Design review of an antibody Fv against a VOC domain-containing protein

The target was a VOC domain-containing protein, and the sequence used may represent just one of its domains.

Target sequence: MLSSAPVFSSYSVNSLNEAKTFYQQVLGLSVTESPEPMGVLQLQLTGGHNIIIYPKKNHVPATFTVLNFKVKDVEATVDALAAKGVVFEHYTGEIQTDAKGIMRGNGPVIAWFKDPAGNILSVIQE

Starting Fv: VH: QVQLQESGPGLVKPSETLSLTCTVSGFSIIGYHLHWVRQAPGKGLEWLGVIKYNGKTDYNTPFTSRLTISVDTSKNQFSLKLSSVTAADTAVYYCARFEFLILDHWGQGTLVTVSS VL: EIVLTQSPDFQSVTPKEKVTITCRASQSVEENLHWYQQKPDQSPKLLIKHASLLNSGIPSRFSGSGSGTDFTLTINSLEAEDAATYYCQQTNSLPFTFGQGTKLEIK

The two are predicted to dock like this:
Amino acid sequence: MLSSAPVFSSYSVNSLNEAKTFYQQVLGLSVTESPEPMGVLQLQLTGGHNIIIYPKKNHVPATFTVLNFKVKDVEATVDALAAKGVVFEHYTGEIQTDAKGIMRGNGPVIAWFKDPAGNILSVIQE
Amino acid sequence: QVQLQESGPGLVKPSETLSLTCTVSGFSIIGYHLHWVRQAPGKGLEWLGVIKYNGKTDYNTPFTSRLTISVDTSKNQFSLKLSSVTAADTAVYYCARFEFLILDHWGQGTLVTVSS
Amino acid sequence: EIVLTQSPDFQSVTPKEKVTITCRASQSVEENLHWYQQKPDQSPKLLIKHASLLNSGIPSRFSGSGSGTDFTLTINSLEAEDAATYYCQQTNSLPFTFGQGTKLEIK
């Protein structure tokens, strides 16, 4: 039965080495690299959640958020990541972000950024 | 493709102000830290300062009284002004972008000579 | 301010030999130490990022190691085009600093 099956999520990148640098060094995540038979990255996330990142020569990033980090303080998290050179997305119109890229208003406080492959990630208020 | 290009006068008189502009293409400067680095002829690389993503600046200690870095988001440019120059300020000046803990793209550099 | 001291300042080397360049930081920079190659009249080119991670497009004969205060750049089998000046650089804290450089020449 699928309801009791262990699960993981996955998405692709165009360079495993660039992805490893970003997730490990910039985001500070625990990353395990598997060399065999196709190398992948496994992100060791809080709560036992598993993300598998795999290389794809013809990678095209999705137009939606692939990973959301629930954080206690979005602005503090944005400031810390921006200090490391993470560039947050800025939107106007229906989705409107402030000068830091933080959206406030209808719904939870949230900010979006991209990994080196163009995949969209977020930090969102608990 | 990401490109940075320095421009400005190649010759500046002593005691005057050195003024350079970095024009960027292939990305918007909004949200980036933007750096200046220089290299005197035959010498090593020297970090001058940064204008950070939030508009705040940090300058290397020897330059705190003379250096101004600013940004013009409408022109996708950032600039350097170094006042009261001497011959010791003769160098190749580079602009650079900071992303993911690295200065990942540099301009080609422009030589500025300080001479009478 | 974090001072980075490279060794040696200069080395004349024979093709196909192994070359080792060291960079010592005056205080810990963790793994936020990067290596650049600079050829005459060119801007610096990133070789190694975060102490040990090879930048895209860089030949595998280049490698980096270390953390904290002691770092090493290794060229495992030197080629003629590797004649250049090499700099370490830290991004652990402002002001960012560079090592004084190591010039490699071919015998």
């Amino acid at each position: 039965m699928l309801s009791s099956a262990p699960v993981f999520s996955s998405y692709s990148v165009n360079s495993l080495n660039e992805a490893k640098t970003f997730y490990q060094q910039v985001l500070g995540l625990s990353v395990t690299e598997s060399p065999e038979p196709m190398g992948v990255l496994q992100l060791q996330l809080t709560g036992g959640h598993n993300i598998i990142i795999y290389p794809k020569k013809n990678h095209v990033p999705a137009t939606f958020t692939v990973l959301n980090f629930k954080v206690k303080d979005v602005e503090a998290t944005v400031d810390a990541l921006a200090a490391k050179g993470v560039v947050f997305e800025h939107y106007t119109g229906e989705i409107q972000t402030d000068a830091k890229g933080i959206m406030r208003g209808n719904g939870p406080v949230i900010a979006w950024f991209k990994d080196p492959a163009g995949n969209i990630l977020s930090v969102i208020q608990e | 493709q990401v490109q940075l290009q320095e421009s400005g006068p190649g010759l500046v008189k002593p005691s005057e102000t050195l003024s350079l502009t970095c024009t960027v293409s292939g990305f918007s400067i909004i949200g980036y830290h933007l750096h200046w680095v220089r290299q005197a002829p035959g010498k090593g690389l020297e970090w001058l300062g940064v204008i950070k993503y939030n508009g705040k600046t940090d300058y290397n200690t020897p330059f705190t009284s003379r250096l101004t870095i600013s940004v013009d988001t409408s022109k996708n440019q950032f600039s350097l002004k170094l006042s009261s120059v001497t011959a010791a300020d003769t160098a190749v000046y580079y602009c650079a972008r900071f992303e993911f803990l690295i200065l990942d793209h540099w301009g080609q550099g422009t030589l500025v000579t300080v001479s009478s | 301010e974090i001072v980075l001291t490279q060794s040696p300042d200069f080395q004349s080397v024979t093709p196909k030999e192994k070359v080792t360049i060291t960079c010592r930081a005056s205080q810990s920079v963790e793994e936020n130490l990067h290596w650049y190659q600079q050829k005459p009249d060119q801007s610096p080119k990133l070789l190694i990022k975060h102490a040990s991670l090879l930048n895209s497009g860089i030949p595998s004969r280049f490698s980096g190691s270390g953390s904290g205060t002691d770092f090493t750049l290794t060229i495992n089998s030197l080629e003629a085009e590797d004649a250049a000046t090499y700099y370490c650089q830290q991004t652990n804290s402002l002001p960012f600093t560079f090592g004084q450089g190591t010039k490699l020449e071919i015998k």

The site combined two helical stretches of the target, one including Asn17, Glu18, Thr21, Phe22, Gln25 and Val26, and the other Asp79, Ala82, Ala83 and Lys84. It extended over loop residues Gly85, Val86, Val87, His90 and Pro116, and strand residues Lys114 and Asp115. Residues are numbered sequentially along each chain, without an antibody numbering scheme. All structures and binding outcomes described here were predicted by computer, and none was measured. Each variant was compared with the parent sequence, meaning the best design at that point.

The first variant changed heavy-chain Ile29 to Val in CDR-H1, and its predicted effect was neutral. Neither side chain kept up a contact with the target, so shortening this hydrophobic residue by one carbon probably left the interface undisturbed. The mutation was not kept.

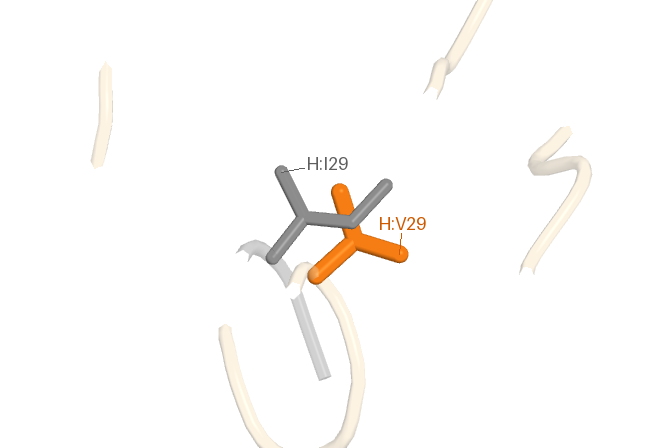
Heavy-chain Ile29 to Val, with the old side chain in gray and the new one in orange; target residues, blue in close-ups, are too distant to appear here. Throughout, dashed lines are the polar contacts of just the one model drawn; the text counts only contacts that most of the models share.

Heavy-chain Glu99 to Gln in CDR-H3, together with light-chain Thr91 to Ser in CDR-L3, had a positive predicted effect. Glu99 had only grazed target Lys84, Gly85 and Val87, and Gln99 stayed in marginal contact with Lys84 and Gly85. Light-chain position 91 had no stable contact in either form, and heavy-chain Ile30 lost its packing against target His90. The contacts did not explain the gain. Removing a negative charge near the target backbone may have helped, but the mutations were not tested separately. Both entered the parent sequence.

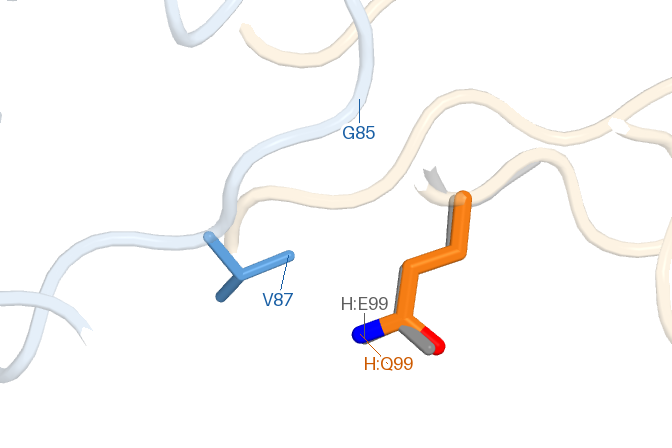
Heavy-chain Glu99 to Gln, shown with target Gly85 and Val87.

For heavy-chain Tyr32 to Phe in CDR-H1, the prediction was essentially unchanged. Both rings rested against target Val87, which suggested that the aromatic surface made the contact and the hydroxyl added little. The parent sequence kept Tyr32.

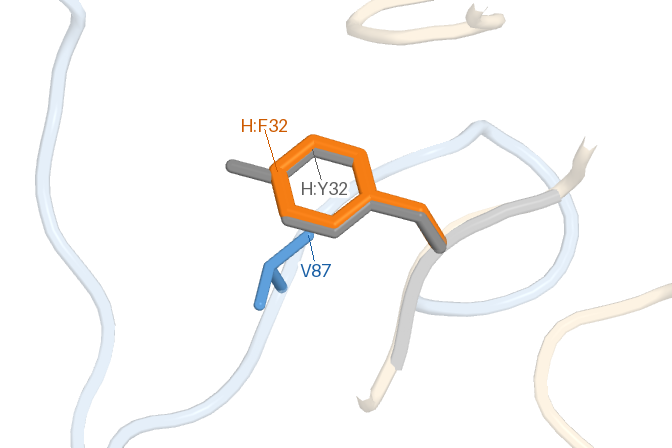
Heavy-chain Tyr32 to Phe beside target Val87.

The next variant paired heavy-chain Gln99 to Tyr with light-chain Glu30 to Lys in CDR-L1, and the predicted effect was negative. Where Gln99 had skimmed target Lys84 and Gly85, Tyr99 packed against Val87. Heavy-chain Ile30 regained target His90, but heavy-chain Phe100 lost a backbone hydrogen bond that it made to target Lys84 in the parent sequence. Light-chain position 30 had no lasting contact before or after. Either the bulky ring or the charge reversal could have been responsible, and both were dropped.

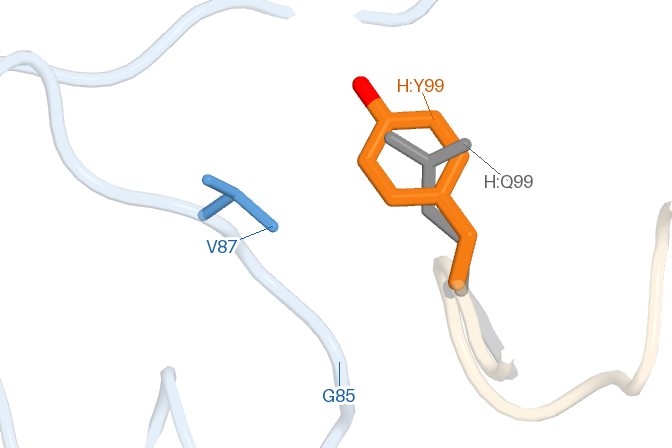
Heavy-chain Gln99 to Tyr, with target Gly85 and Val87.

Changing heavy-chain Phe98 to Glu in CDR-H3 had a strongly negative predicted effect. Phe98 had lain against target Lys84 and Gly85, where the helix gives way to a loop. With Glu there, the Fv could not be placed reliably on the target. A flat, nonpolar ring probably suited this surface better than a carboxylate, which is costly to bury even near a lysine. Phe98 was retained.

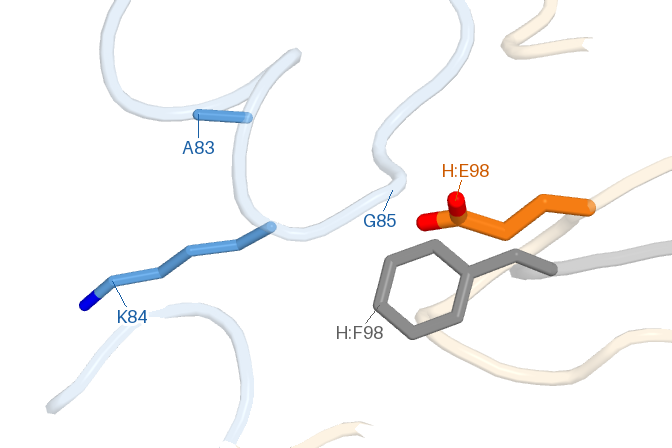
Heavy-chain Phe98 to Glu, with target Ala83, Lys84 and Gly85.

Heavy-chain Gly31 to His in CDR-H1 gave a negative predicted effect. Gly31 had only brushed target Val86 and Val87, whereas His31 packed against Val87 and His90. Meanwhile, heavy-chain His33 lost its contact with target Ala83. The small size or backbone freedom of glycine may have mattered more to this loop than the added packing, and Gly31 stayed.

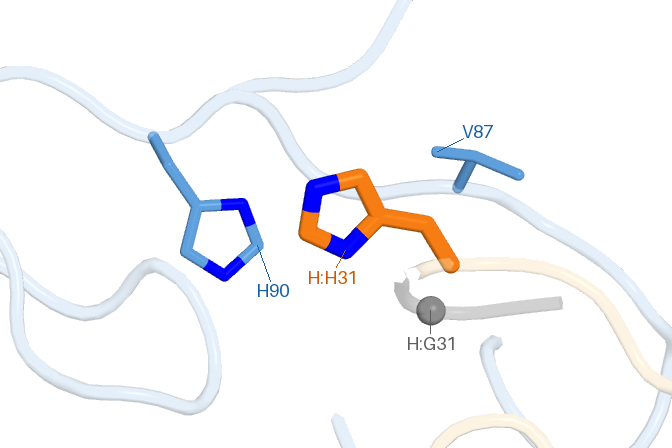
Heavy-chain Gly31 to His near target Val87 and His90.

When heavy-chain His33 was changed to Asn in CDR-H1, the predicted effect was positive. His33 had hydrogen-bonded to the backbone of target Ala82 and leaned on Ala83. Asn33 kept the hydrogen bond without that packing. Elsewhere, heavy-chain Ile30 recovered its contact with target His90, and heavy-chain Tyr53 gained packing against target Asp79. The smaller amide may have let neighboring residues settle closer while still satisfying the target backbone. Asn33 was carried forward.

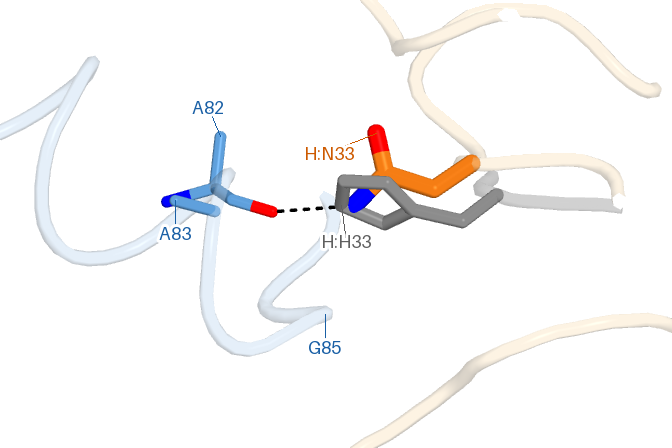
Heavy-chain His33 to Asn, with target Ala82, Ala83 and Gly85.

A double mutation in CDR-H3, heavy-chain Phe98 to Tyr and Gln99 to Tyr, was strongly negative in the prediction. In the parent sequence, Phe98 covered target Lys84 and Gly85 while Gln99 only just reached them. The variant yielded no dependable binding arrangement from which to read new contacts. An added hydroxyl and a second large ring may have crowded the loop, although their shares could not be separated. Neither was adopted.

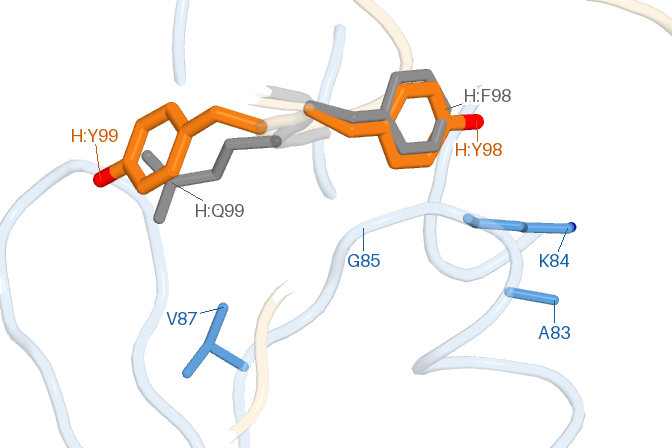
Heavy-chain Phe98 to Tyr and Gln99 to Tyr, overlaid on the earlier design's pose with target Ala83, Lys84, Gly85 and Val87.

Combining heavy-chain Tyr32 to Ile in CDR-H1 with heavy-chain Tyr53 to Arg in CDR-H2 produced a large negative predicted effect. Ile32 hardly reached target Val87, against which the tyrosine had packed. Tyr53 had hydrogen-bonded to target Asp79 and lain against Asp79 and Ala82. Arg53 formed a salt bridge with Asp79 and still touched Ala82, but it also pressed against target Lys100, bringing like charges together. That repulsion, the weaker Val87 contact or both may have outweighed the salt bridge. Both tyrosines remained.

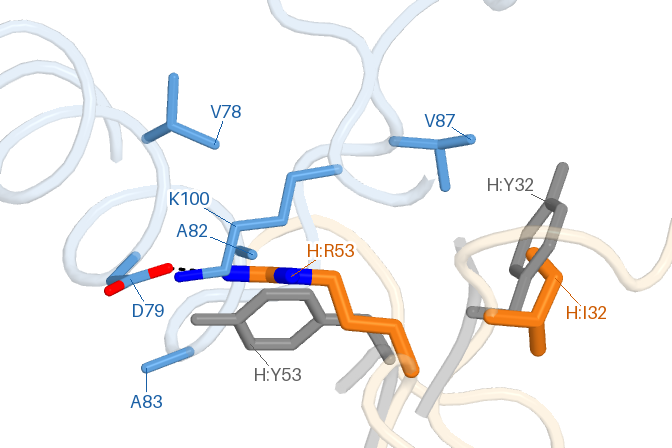
Heavy-chain Tyr53 to Arg and Tyr32 to Ile, with target residues including Asp79, Ala82, Val87 and Lys100.

With light-chain His50 to Asp in CDR-L2, the predicted effect was negative. Both residues packed against target Thr21, so the contacts offered no clear explanation. One possibility was that an acid was poorly suited to a helix that also carried target Glu18. The parent sequence kept His50.

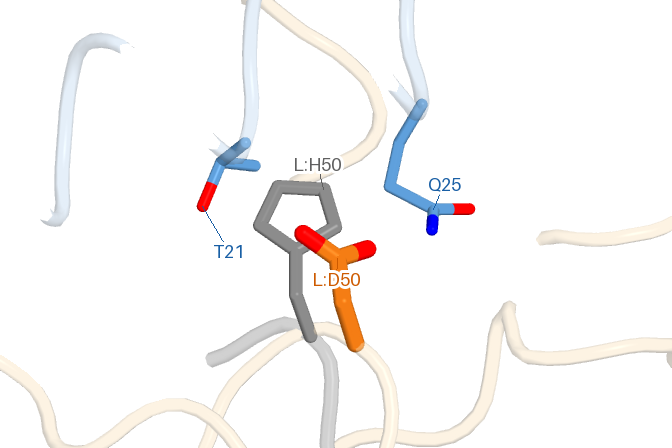
Light-chain His50 to Asp, with target Thr21 and Gln25.

Heavy-chain Gln99 to Lys in CDR-H3 had a positive predicted effect. Like the glutamine, Lys99 made only glancing contact with target Lys84 and Gly85, and heavy-chain Phe100 lost its backbone hydrogen bond to target Lys84. Direct contacts therefore did not account for the improvement. The progression from Glu through Gln to Lys was consistent with a preference for positive charge here, though only this step was tested alone. Lys99 joined the parent sequence.

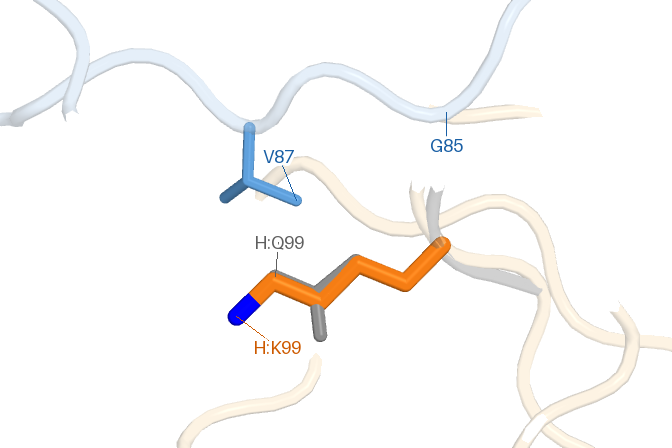
Heavy-chain Gln99 to Lys, with target Gly85 and Val87.

Heavy-chain Ile30 to Phe in CDR-H1 and light-chain Glu31 to Lys in CDR-L1 together had a neutral predicted effect. Phe30 kept the isoleucine's contact with target His90 and also reached target Ala99. Lys31 still lay against target Gln25 but lacked the hydrogen bond that Glu31 had made to it. Heavy-chain Phe100 regained its backbone bond to target Lys84, while heavy-chain Leu101 lost contact with target Gln25. Gains and losses may have canceled, and neither mutation was kept.

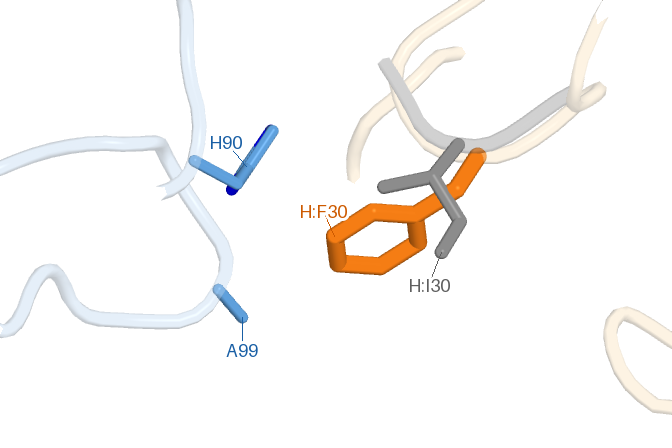
Heavy-chain Ile30 to Phe, with target His90 and Ala99.

For heavy-chain Phe100 to Asp in CDR-H3, the predicted effect was strongly negative. Phe100 had nestled against target Phe22, Val86 and Pro116, with its backbone hydrogen-bonded to that of target Gly85. No trustworthy complex emerged for the variant. A short, charged side chain probably could not replace the ring in this hydrophobic patch, and Phe100 was retained.

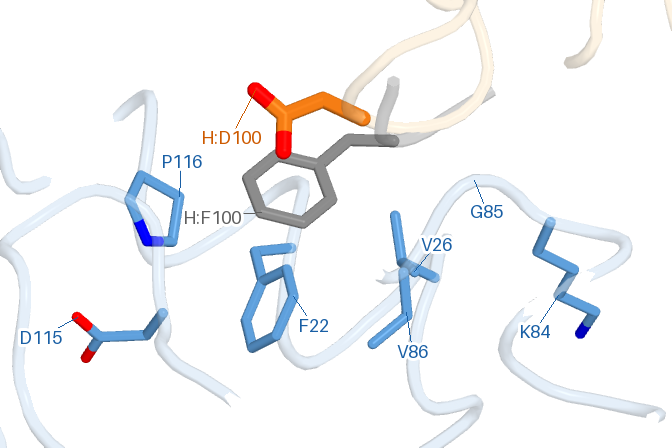
Heavy-chain Phe100 to Asp, overlaid on the earlier design's pose with target residues including Phe22, Val26, Gly85, Val86 and Pro116.

Pairing heavy-chain Lys99 to Tyr with light-chain Leu53 to Ala in CDR-L2 gave a large negative predicted effect. Lys99 had sat at the margin of target Lys84 and Gly85, and Leu53 had packed against target Asn17 and Glu18. The variant's placement was too uncertain to assign contacts. Alanine may have been too short to maintain the leucine's packing. Tyr99 was also suspect, since every variant carrying it fared worse, but it was never tested alone. Both mutations were discarded.

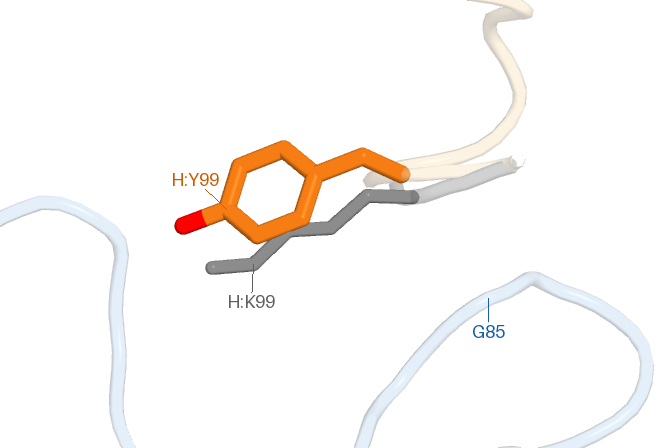
Heavy-chain Lys99 to Tyr, overlaid on the earlier design's pose with target Gly85.

The best design carried heavy-chain His33 to Asn, heavy-chain Glu99 to Lys (by way of Gln) and light-chain Thr91 to Ser. Relative to the starting Fv, their combined predicted effect was strongly positive, and the interface was modelled with confidence.

Final Fv: VH: QVQLQESGPGLVKPSETLSLTCTVSGFSIIGYNLHWVRQAPGKGLEWLGVIKYNGKTDYNTPFTSRLTISVDTSKNQFSLKLSSVTAADTAVYYCARFKFLILDHWGQGTLVTVSS VL: EIVLTQSPDFQSVTPKEKVTITCRASQSVEENLHWYQQKPDQSPKLLIKHASLLNSGIPSRFSGSGSGTDFTLTINSLEAEDAATYYCQQSNSLPFTFGQGTKLEIK

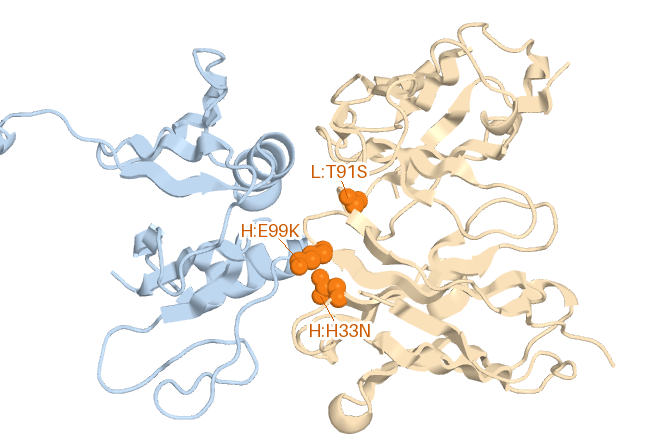
The whole final complex, with the target in pale blue, the binder in pale orange and side chains that differ from the start as orange spheres.

Overall, the predictions favored an interface built around a largely hydrophobic CDR-H3. Heavy-chain Phe98 covered target Lys84 and Gly85, and heavy-chain Phe100 met target Phe22, Val86 and Pro116. Heavy-chain Leu101, never varied, packed against target Gln25, Val26 and Lys84, and backbone hydrogen bonds tied the loop to Lys84 and Gly85. Around this core, the preferred heavy-chain residues were Gly31, an aromatic ring at 32 against target Val87, a compact amide at 33 bonded to target Ala82, and Lys99. Heavy-chain Tyr53 engaged target Asp79. On the other helix, light-chain Glu31 bonded to target Gln25, light-chain Lys49 formed a salt bridge with target Glu18, and light-chain His50 and Leu53 supplied packing.

The predictions disfavored acids at heavy-chain 98 and 100 and light-chain 50, as well as histidine at heavy-chain 31. Evidence from paired mutations also argued, less directly, against heavy-chain Ile32, Arg53, Tyr98 and Tyr99 and light-chain Ala53. Added contacts did not reliably improve predicted binding, and the gains came from keeping the aromatic core while adjusting the polar residues beside it.